The surface this nanobody covers is a stretch of β-strand and the flank of a helix on a DUF503 domain-containing protein from a Marinimicrobia bacterium. It offers backbone hydrogen-bonding groups, a few hydrophobic side chains and many charged ones.

Target sequence: MIAALKIEIFISTSQSLKDKRRVVNRIKGRLRSRFNISVAETGGNDKWQRAELTLALASNSKNHLEKEIQNVRIAMDNICLGYAEILSETLDFF

Starting nanobody: QVQLVEYGGGSVQAGGYLRLSCVASGSNRIPFTMGWYRQAPGKERELVASIELYGKTNYADSVKGRFTISRDNAKNTVYLQMNSLKPEDTAVYYCAATLKRFSEFDYWGQGTQVTVSS

The two are predicted to dock like this:
């Protein structure tokens, strides 16, 4: 089973695409260091202050995926503090 | 097309307690904010409490210290624990949700009656 979590973020501190890239790379790096996930920027590439991140998680149990997703949410909230705001989420299971 | 269904309404004596729940379904989009509004006969609908996806809460002054909102994101469910109920709390309680931060509530439940008798 695979979970795909899409997160839209607003990067209030960004004044350029370079600023955004720096923040997005920080977020991706922090997530990868804590979780066994795939993470990519999948939207907002032309925007200074918006990004869509897609995270993919695999497990043999939906219950385990839901637990990991909640842990990712907690971590994401902490990682974004002072840099970005989370605007919305979409969650799909395959 | 998020659907919201409320549970837990009923009648209770003043000083009692009730717990409401509301389940969101029908979409892969996670409600960013869920909340409770209430409407007493002849009054405007008012916000009671709200909770954001990452835990930030807001309460009406009239319920602070008595009501607690919480959510279970895995179940897409929001709860309202109502303690020290007063006759003034008698109303239809509506669950509400929005899918994006900073948006107005777009989705509404059918409402559940709460009656507090003296």
């Amino acid at each position: 089973m695979i979970a795909a979590l899409k997160i839209e973020i607003f990067i209030s501190t960004s004044q350029s695409l370079k600023d955004k890239r720096r923040v997005v790379n920080r977020i991706k790096g922090r997530l990868r260091s804590r979780f066994n996930i795939s993470v990519a920027e999948t939207g907002g590439n032309d925007k200074w202050q918006r990004a869509e991140l897609t995270l993919a998680l695999a497990s043999n149990s939906k219950n385990h995926l839901e637990k990991e997703i909640q842990n990712v949410r907690i971590a994401m909230d902490n990682i974004c503090l002072g840099y970005a705001e989370i605007l919305s989420e979409t969650l799909d299971f395959f | 097309q998020v659907q919201l269904v409320e549970y837990g309404g009923g009648s209770v004596q003043a000083g009692g307690y009730l717990r409401l729940s509301c389940v969101a379904s029908g979409s892969n989009r996670i409600p960013f904010t869920m909340g409770w509004y209430r409407q007493a006969p002849g009054k405007e609908r008012e916000l009671v409490a709200s909770i954001e996806l990452y835990g930030k809460t807001n309460y009406a002054d009239s319920v602070k210290g008595r009501f607690t909102i919480s959510r279970d994101n895995a179940k897409n469910t929001v709860y309202l624990q109502m303690n020290s109920l007063k006759p003034e709390d008698t109303a239809v309680y509506y669950c509400a949700a929005t899918l994006k931060r900073f948006s107005e509530f777009d989705y509404w439940g059918q409402g559940t009656q709460v009656t507090v008798s003296s």

Residues are numbered sequentially along each chain, without an antibody numbering scheme. All structures here are modeled, and every statement about binding is a prediction drawn from the modeled interface.

At the start, the binder's CDR1 and CDR3 loops make backbone hydrogen bonds to target L87, E89 and L91, while binder F32 rests on target I86 and L87. CDR2 and framework residues N73 and A74 reach the target's helix.

## Candidate 1: I30→H

Binder I30, in CDR1, shares a backbone hydrogen bond with target E89 and packs against E89 and L91. With histidine here, the nanobody is predicted to bind far worse. No reliable pose emerges; a polar ring may fit poorly where a branched hydrocarbon sat.

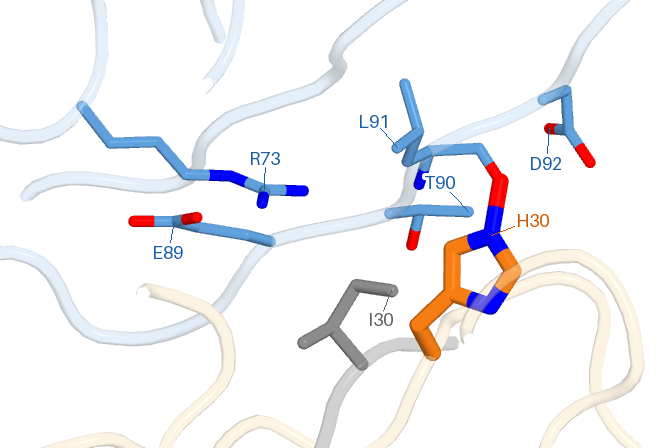
I30→H near target E89 and L91, with the old side chain gray, the new one orange and target residues blue. Each close-up shows one of several predicted models, with close polar atoms joined by dashes; the discussion ignores those that don't recur across predictions.

## Candidate 2: I30→F

Phenylalanine replaces the same isoleucine beside target E89 and L91. Predicted binding is greatly reduced, and the binder's placement is uncertain. Since phenylalanine is hydrophobic too, size or shape is the likelier problem.

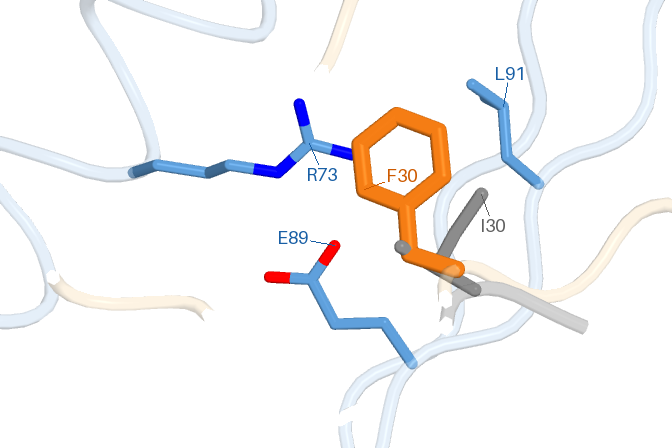
I30→F, overlaid on the earlier pose, with target R73, E89 and L91.

## Candidate 3: N28→D

Binder N28, also in CDR1, touches target T90, pairs with the backbone of L91 and hydrogen-bonds to D92. The aspartate variant is predicted to bind much worse and has no dependable pose. The edit swaps a hydrogen-bond donor for a negative charge, which D92 probably repels.

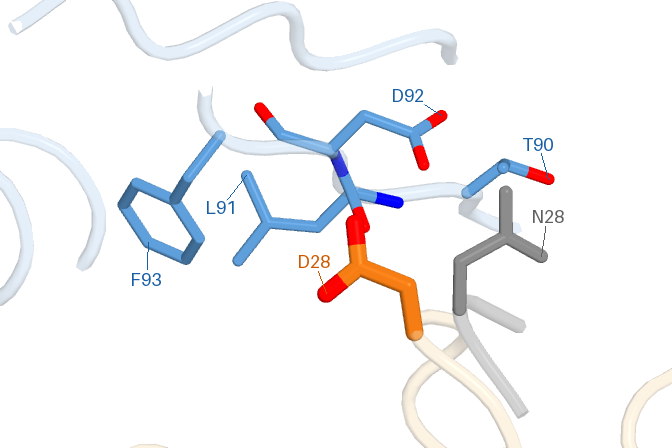
N28→D, overlaid on the earlier pose, with target T90, L91 and D92.

## Candidate 4: Y54→H

In CDR2, binder Y54 lies against target R73, D77 and I86 and hydrogen-bonds to E89. Histidine reduces predicted binding. The modeled pose is unreliable, but the shorter side chain plausibly cannot span both helix and strand.

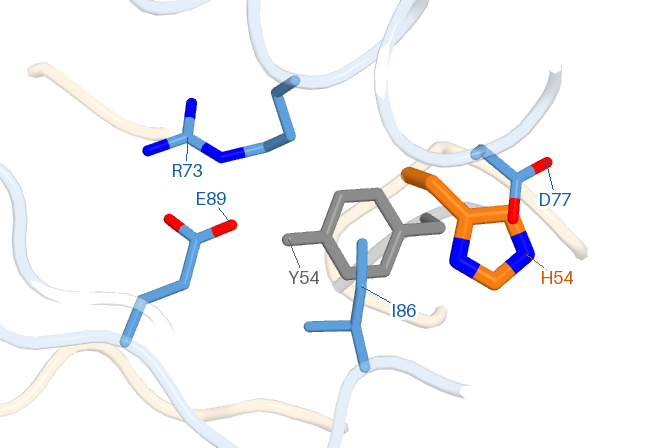
Y54→H among target R73, D77, I86 and E89.

## Candidate 5: I30→V

This edit trims one carbon from the isoleucine that contacts target E89 and L91. Predicted binding is improved, making this the best design so far. V30 keeps the backbone bond and packing with E89 and touches T90 instead of L91. Valine retains the β-branching that suits an extended backbone and may sit more snugly. The gain comes even though binder K100 loses its salt bridge to target E8.

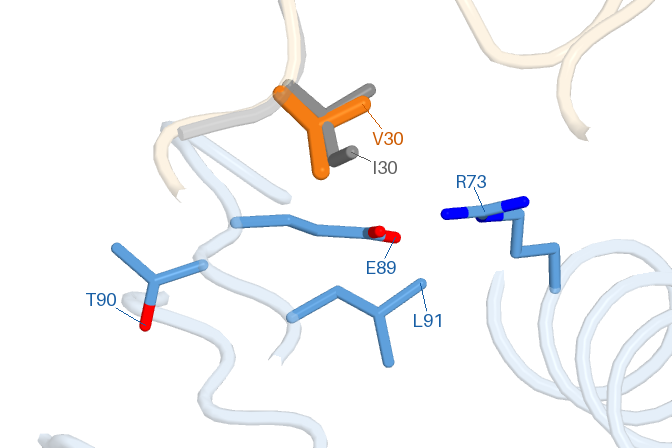
I30→V beside target E89, T90 and L91.

## Candidate 6: F102→P

Binder F102, in CDR3, rests on target L87. Added to the V30 design, proline is predicted to bind far worse. The complex has no trustworthy pose. Proline removes the aromatic ring and constrains the backbone, perhaps disturbing neighboring binder R101, which pairs with L87.

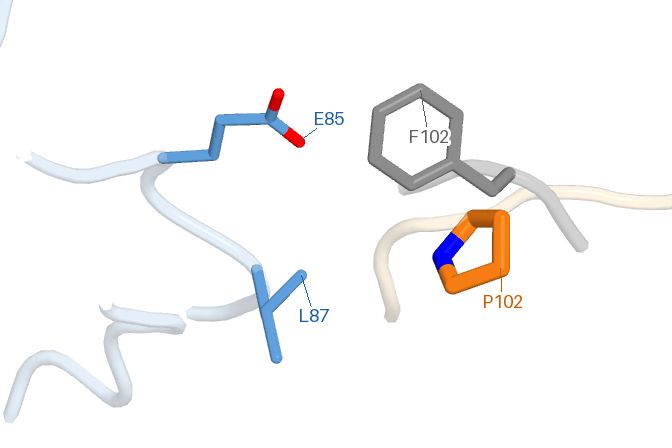
F102→P, overlaid on the earlier pose, with target E85 and L87.

## Candidate 7: F102→Y

Here the ring resting on target L87 gains a hydroxyl. The candidate is predicted to bind better, so Y102 joins V30 in the best design so far. Tyrosine still touches L87, and also packs against and hydrogen-bonds to target E85. Binder R101 gains a hydrogen bond to the backbone of target I86. The hydroxyl likely helps by giving the nearby carboxylate a donor.

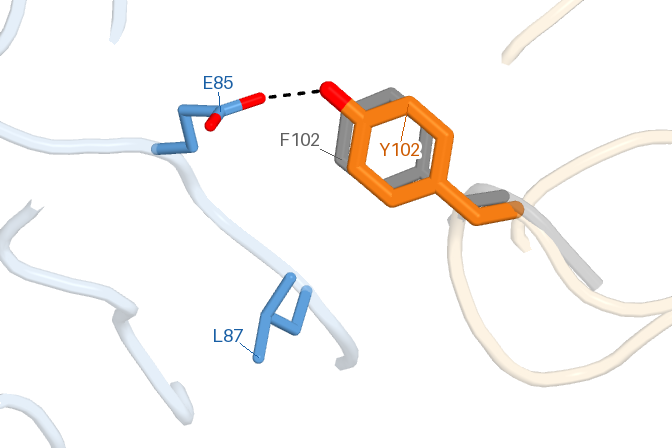
F102→Y next to target E85 and L87.

## Candidate 8: V30→Y

Binder V30, which pairs with target E89 and packs against E89 and T90, becomes tyrosine. Predicted binding is sharply reduced, with no convincing pose. As with histidine and phenylalanine, a ring seems too bulky so close to the paired backbones.

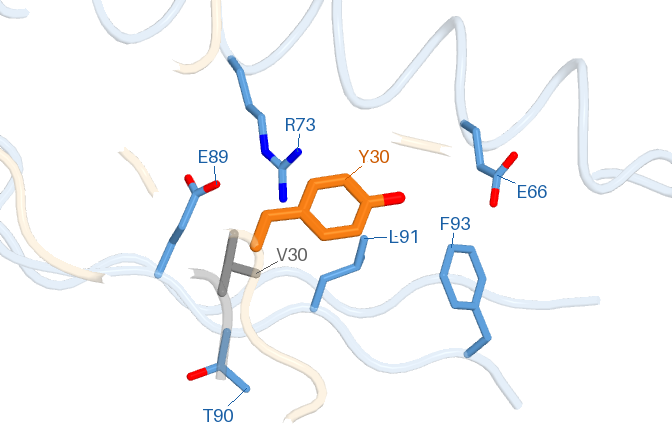
V30→Y with target residues including E89, T90 and L91.

## Candidate 9: V30→A

Alanine shortens the side chain touching target E89 and T90 to a methyl group. This variant is predicted to bind far worse, and its position on the target is unresolved. Smallness alone is apparently insufficient: valine's branches probably supply packing and favor the extended backbone.

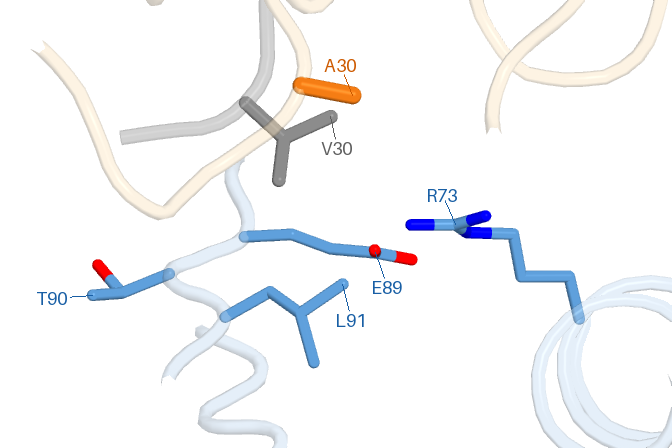
V30→A, overlaid on the earlier pose, with target E89, T90 and L91.

## Candidate 10: Y54→W

Tryptophan replaces the binder tyrosine that contacts target R73, D77, I86 and E89. The result is a large reduction in predicted binding. W54 touches only D77, the hydrogen bond to E89 is gone, and binder F32 loses contact with target L87. With both a smaller and a larger ring faring worse, the site seems matched to tyrosine's shape and hydroxyl.

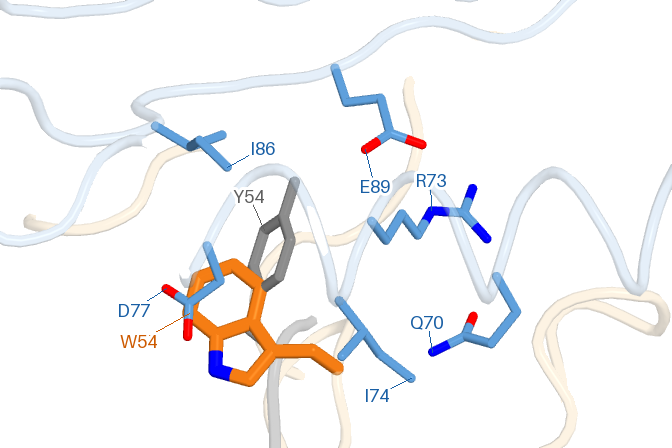
Y54→W with target residues including R73, D77, I86 and E89.

## Candidate 11: L53→A

In the best design so far, CDR2 residue L53 packs against target R73 and E89. With alanine, the binder is predicted to bind much worse and cannot be placed with confidence. Leucine probably covers the hydrocarbon stems of these charged residues, which a methyl group would struggle to reach.

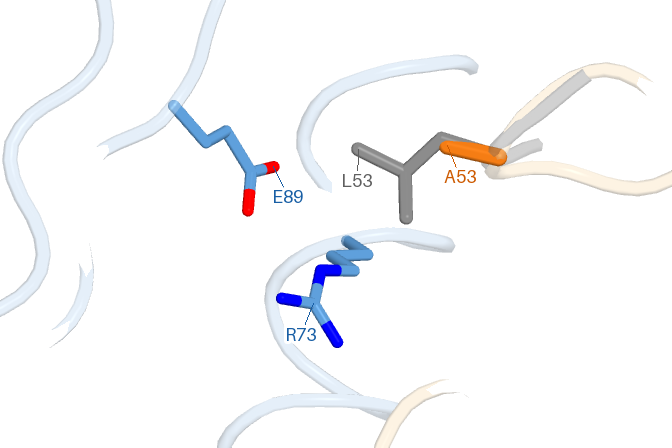
L53→A, overlaid on the earlier pose, with target R73 and E89.

## Candidate 12: L53→H

The leucine against target R73 and E89 now becomes histidine. Predicted binding is greatly reduced, again without a settled pose. Volume alone seems insufficient, as a flat polar ring may pack poorly against those stems.

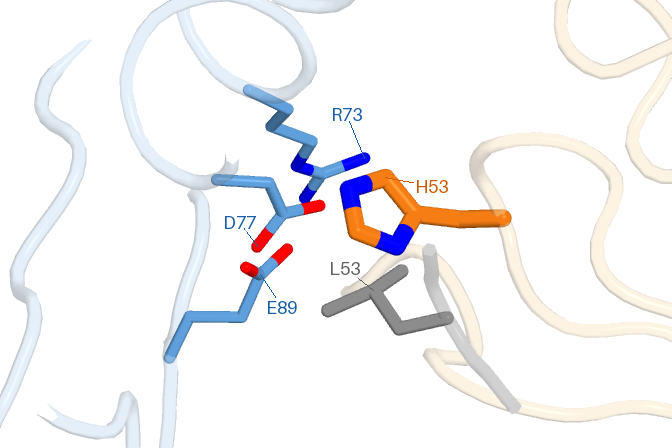
L53→H near target R73, D77 and E89.

## Candidate 13: N28→H

Histidine takes the place of the binder asparagine that contacts target T90, L91 and D92. It is predicted to bind far worse, and the model gives no firm pose. Histidine can donate a hydrogen bond, so this result and the aspartate one suggest that the site needs both a donor and asparagine's compact geometry.

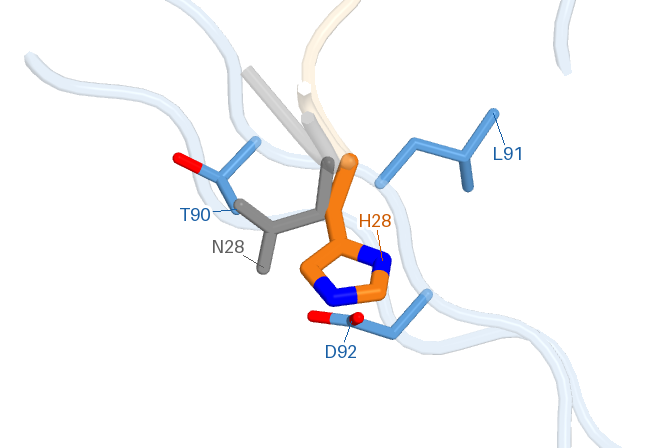
N28→H, overlaid on the earlier pose, with target T90, L91 and D92.

## Candidate 14: R29→Y

Binder R29, in CDR1, only grazes target E89 and T90. Tyrosine reduces predicted binding by a wide margin and leaves the pose in doubt. Such light contacts do not explain the loss, though arginine's charge may matter near this acidic strand.

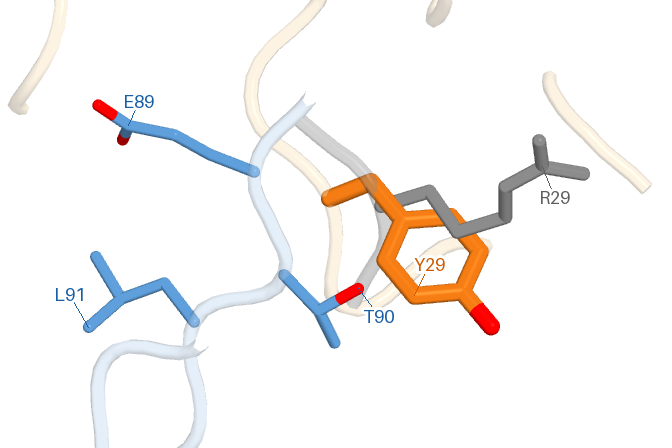
R29→Y, overlaid on the earlier pose, with target E89, T90 and L91.

## Candidate 15: K100→R

CDR3 residue K100 again forms a salt bridge with target E8 in the best design so far. Arginine is predicted to bind better and is carried forward with V30 and Y102. R100 keeps the bridge, although it lies near the like charge of target R50. Its guanidinium group can donate several hydrogen bonds, which may outweigh that repulsion.

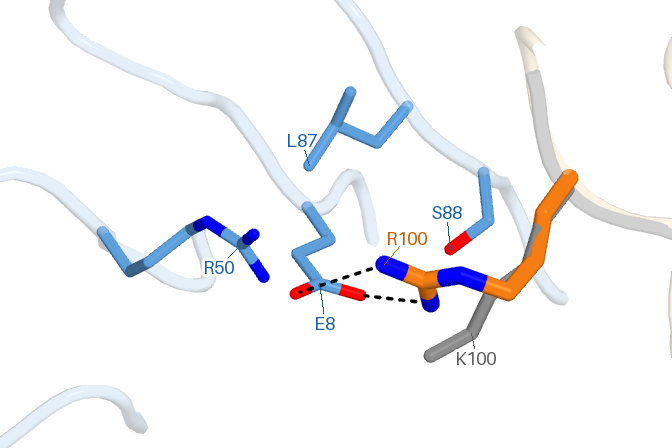
K100→R with target E8, R50, L87 and S88.

## Candidate 16: Y102→P

Binder Y102, which at this stage packs against and hydrogen-bonds to target E85, becomes proline. Predicted binding is much reduced. P102 makes no lasting contact with the target, and new packing of binder R101 against E85 does not compensate. Losing the ring and its hydroxyl is the likely cause, perhaps along with a stiffer loop.

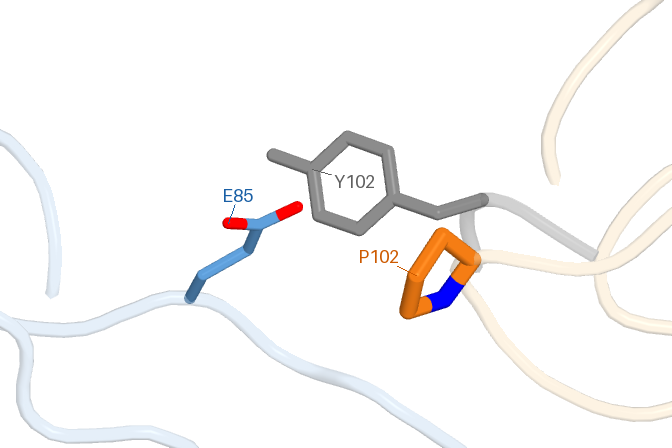
Y102→P beside target E85.

## The resulting design

The best design overall is candidate 15, carrying I30→V/K100→R/F102→Y. It is predicted to bind far better than the starting nanobody, and its interface is modeled with confidence.

Final nanobody: QVQLVEYGGGSVQAGGYLRLSCVASGSNRVPFTMGWYRQAPGKERELVASIELYGKTNYADSVKGRFTISRDNAKNTVYLQMNSLKPEDTAVYYCAATLRRYSEFDYWGQGTQVTVSS

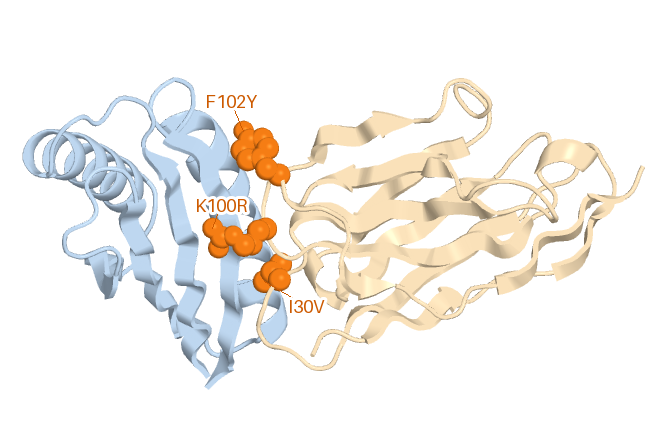
The final complex, with the target pale blue, the binder pale orange and the side chains that differ from the start as orange spheres.

## What this target wants

The predictions favor a binder that follows the target's strand, with backbone hydrogen bonds from binder positions 28, 30 and 101 to target L91, E89 and L87. Along it, they favor asparagine at 28 facing target D92, a small β-branched valine at 30, and keeping arginine at 29. Between strand and helix, they favor leucine at 53 for packing and tyrosine at 54 for both packing and a hydrogen bond to target E89.

In CDR3, the preferred side chains complement the target's acids: arginine at 100 for E8 and tyrosine at 102 for E85. Binder R101 also forms a salt bridge with E85, F32 covers target I86 and L87, and binder N73 and A74 meet target Q70 and E66, though none of these four positions is varied here.

The predictions argue against rings or alanine at 30, aspartate or histidine at 28, tyrosine at 29, alanine or histidine at 53, histidine or tryptophan at 54, and proline at 102. They favor conservative edits that preserve backbone pairing while refining a side chain's fit or hydrogen bonding.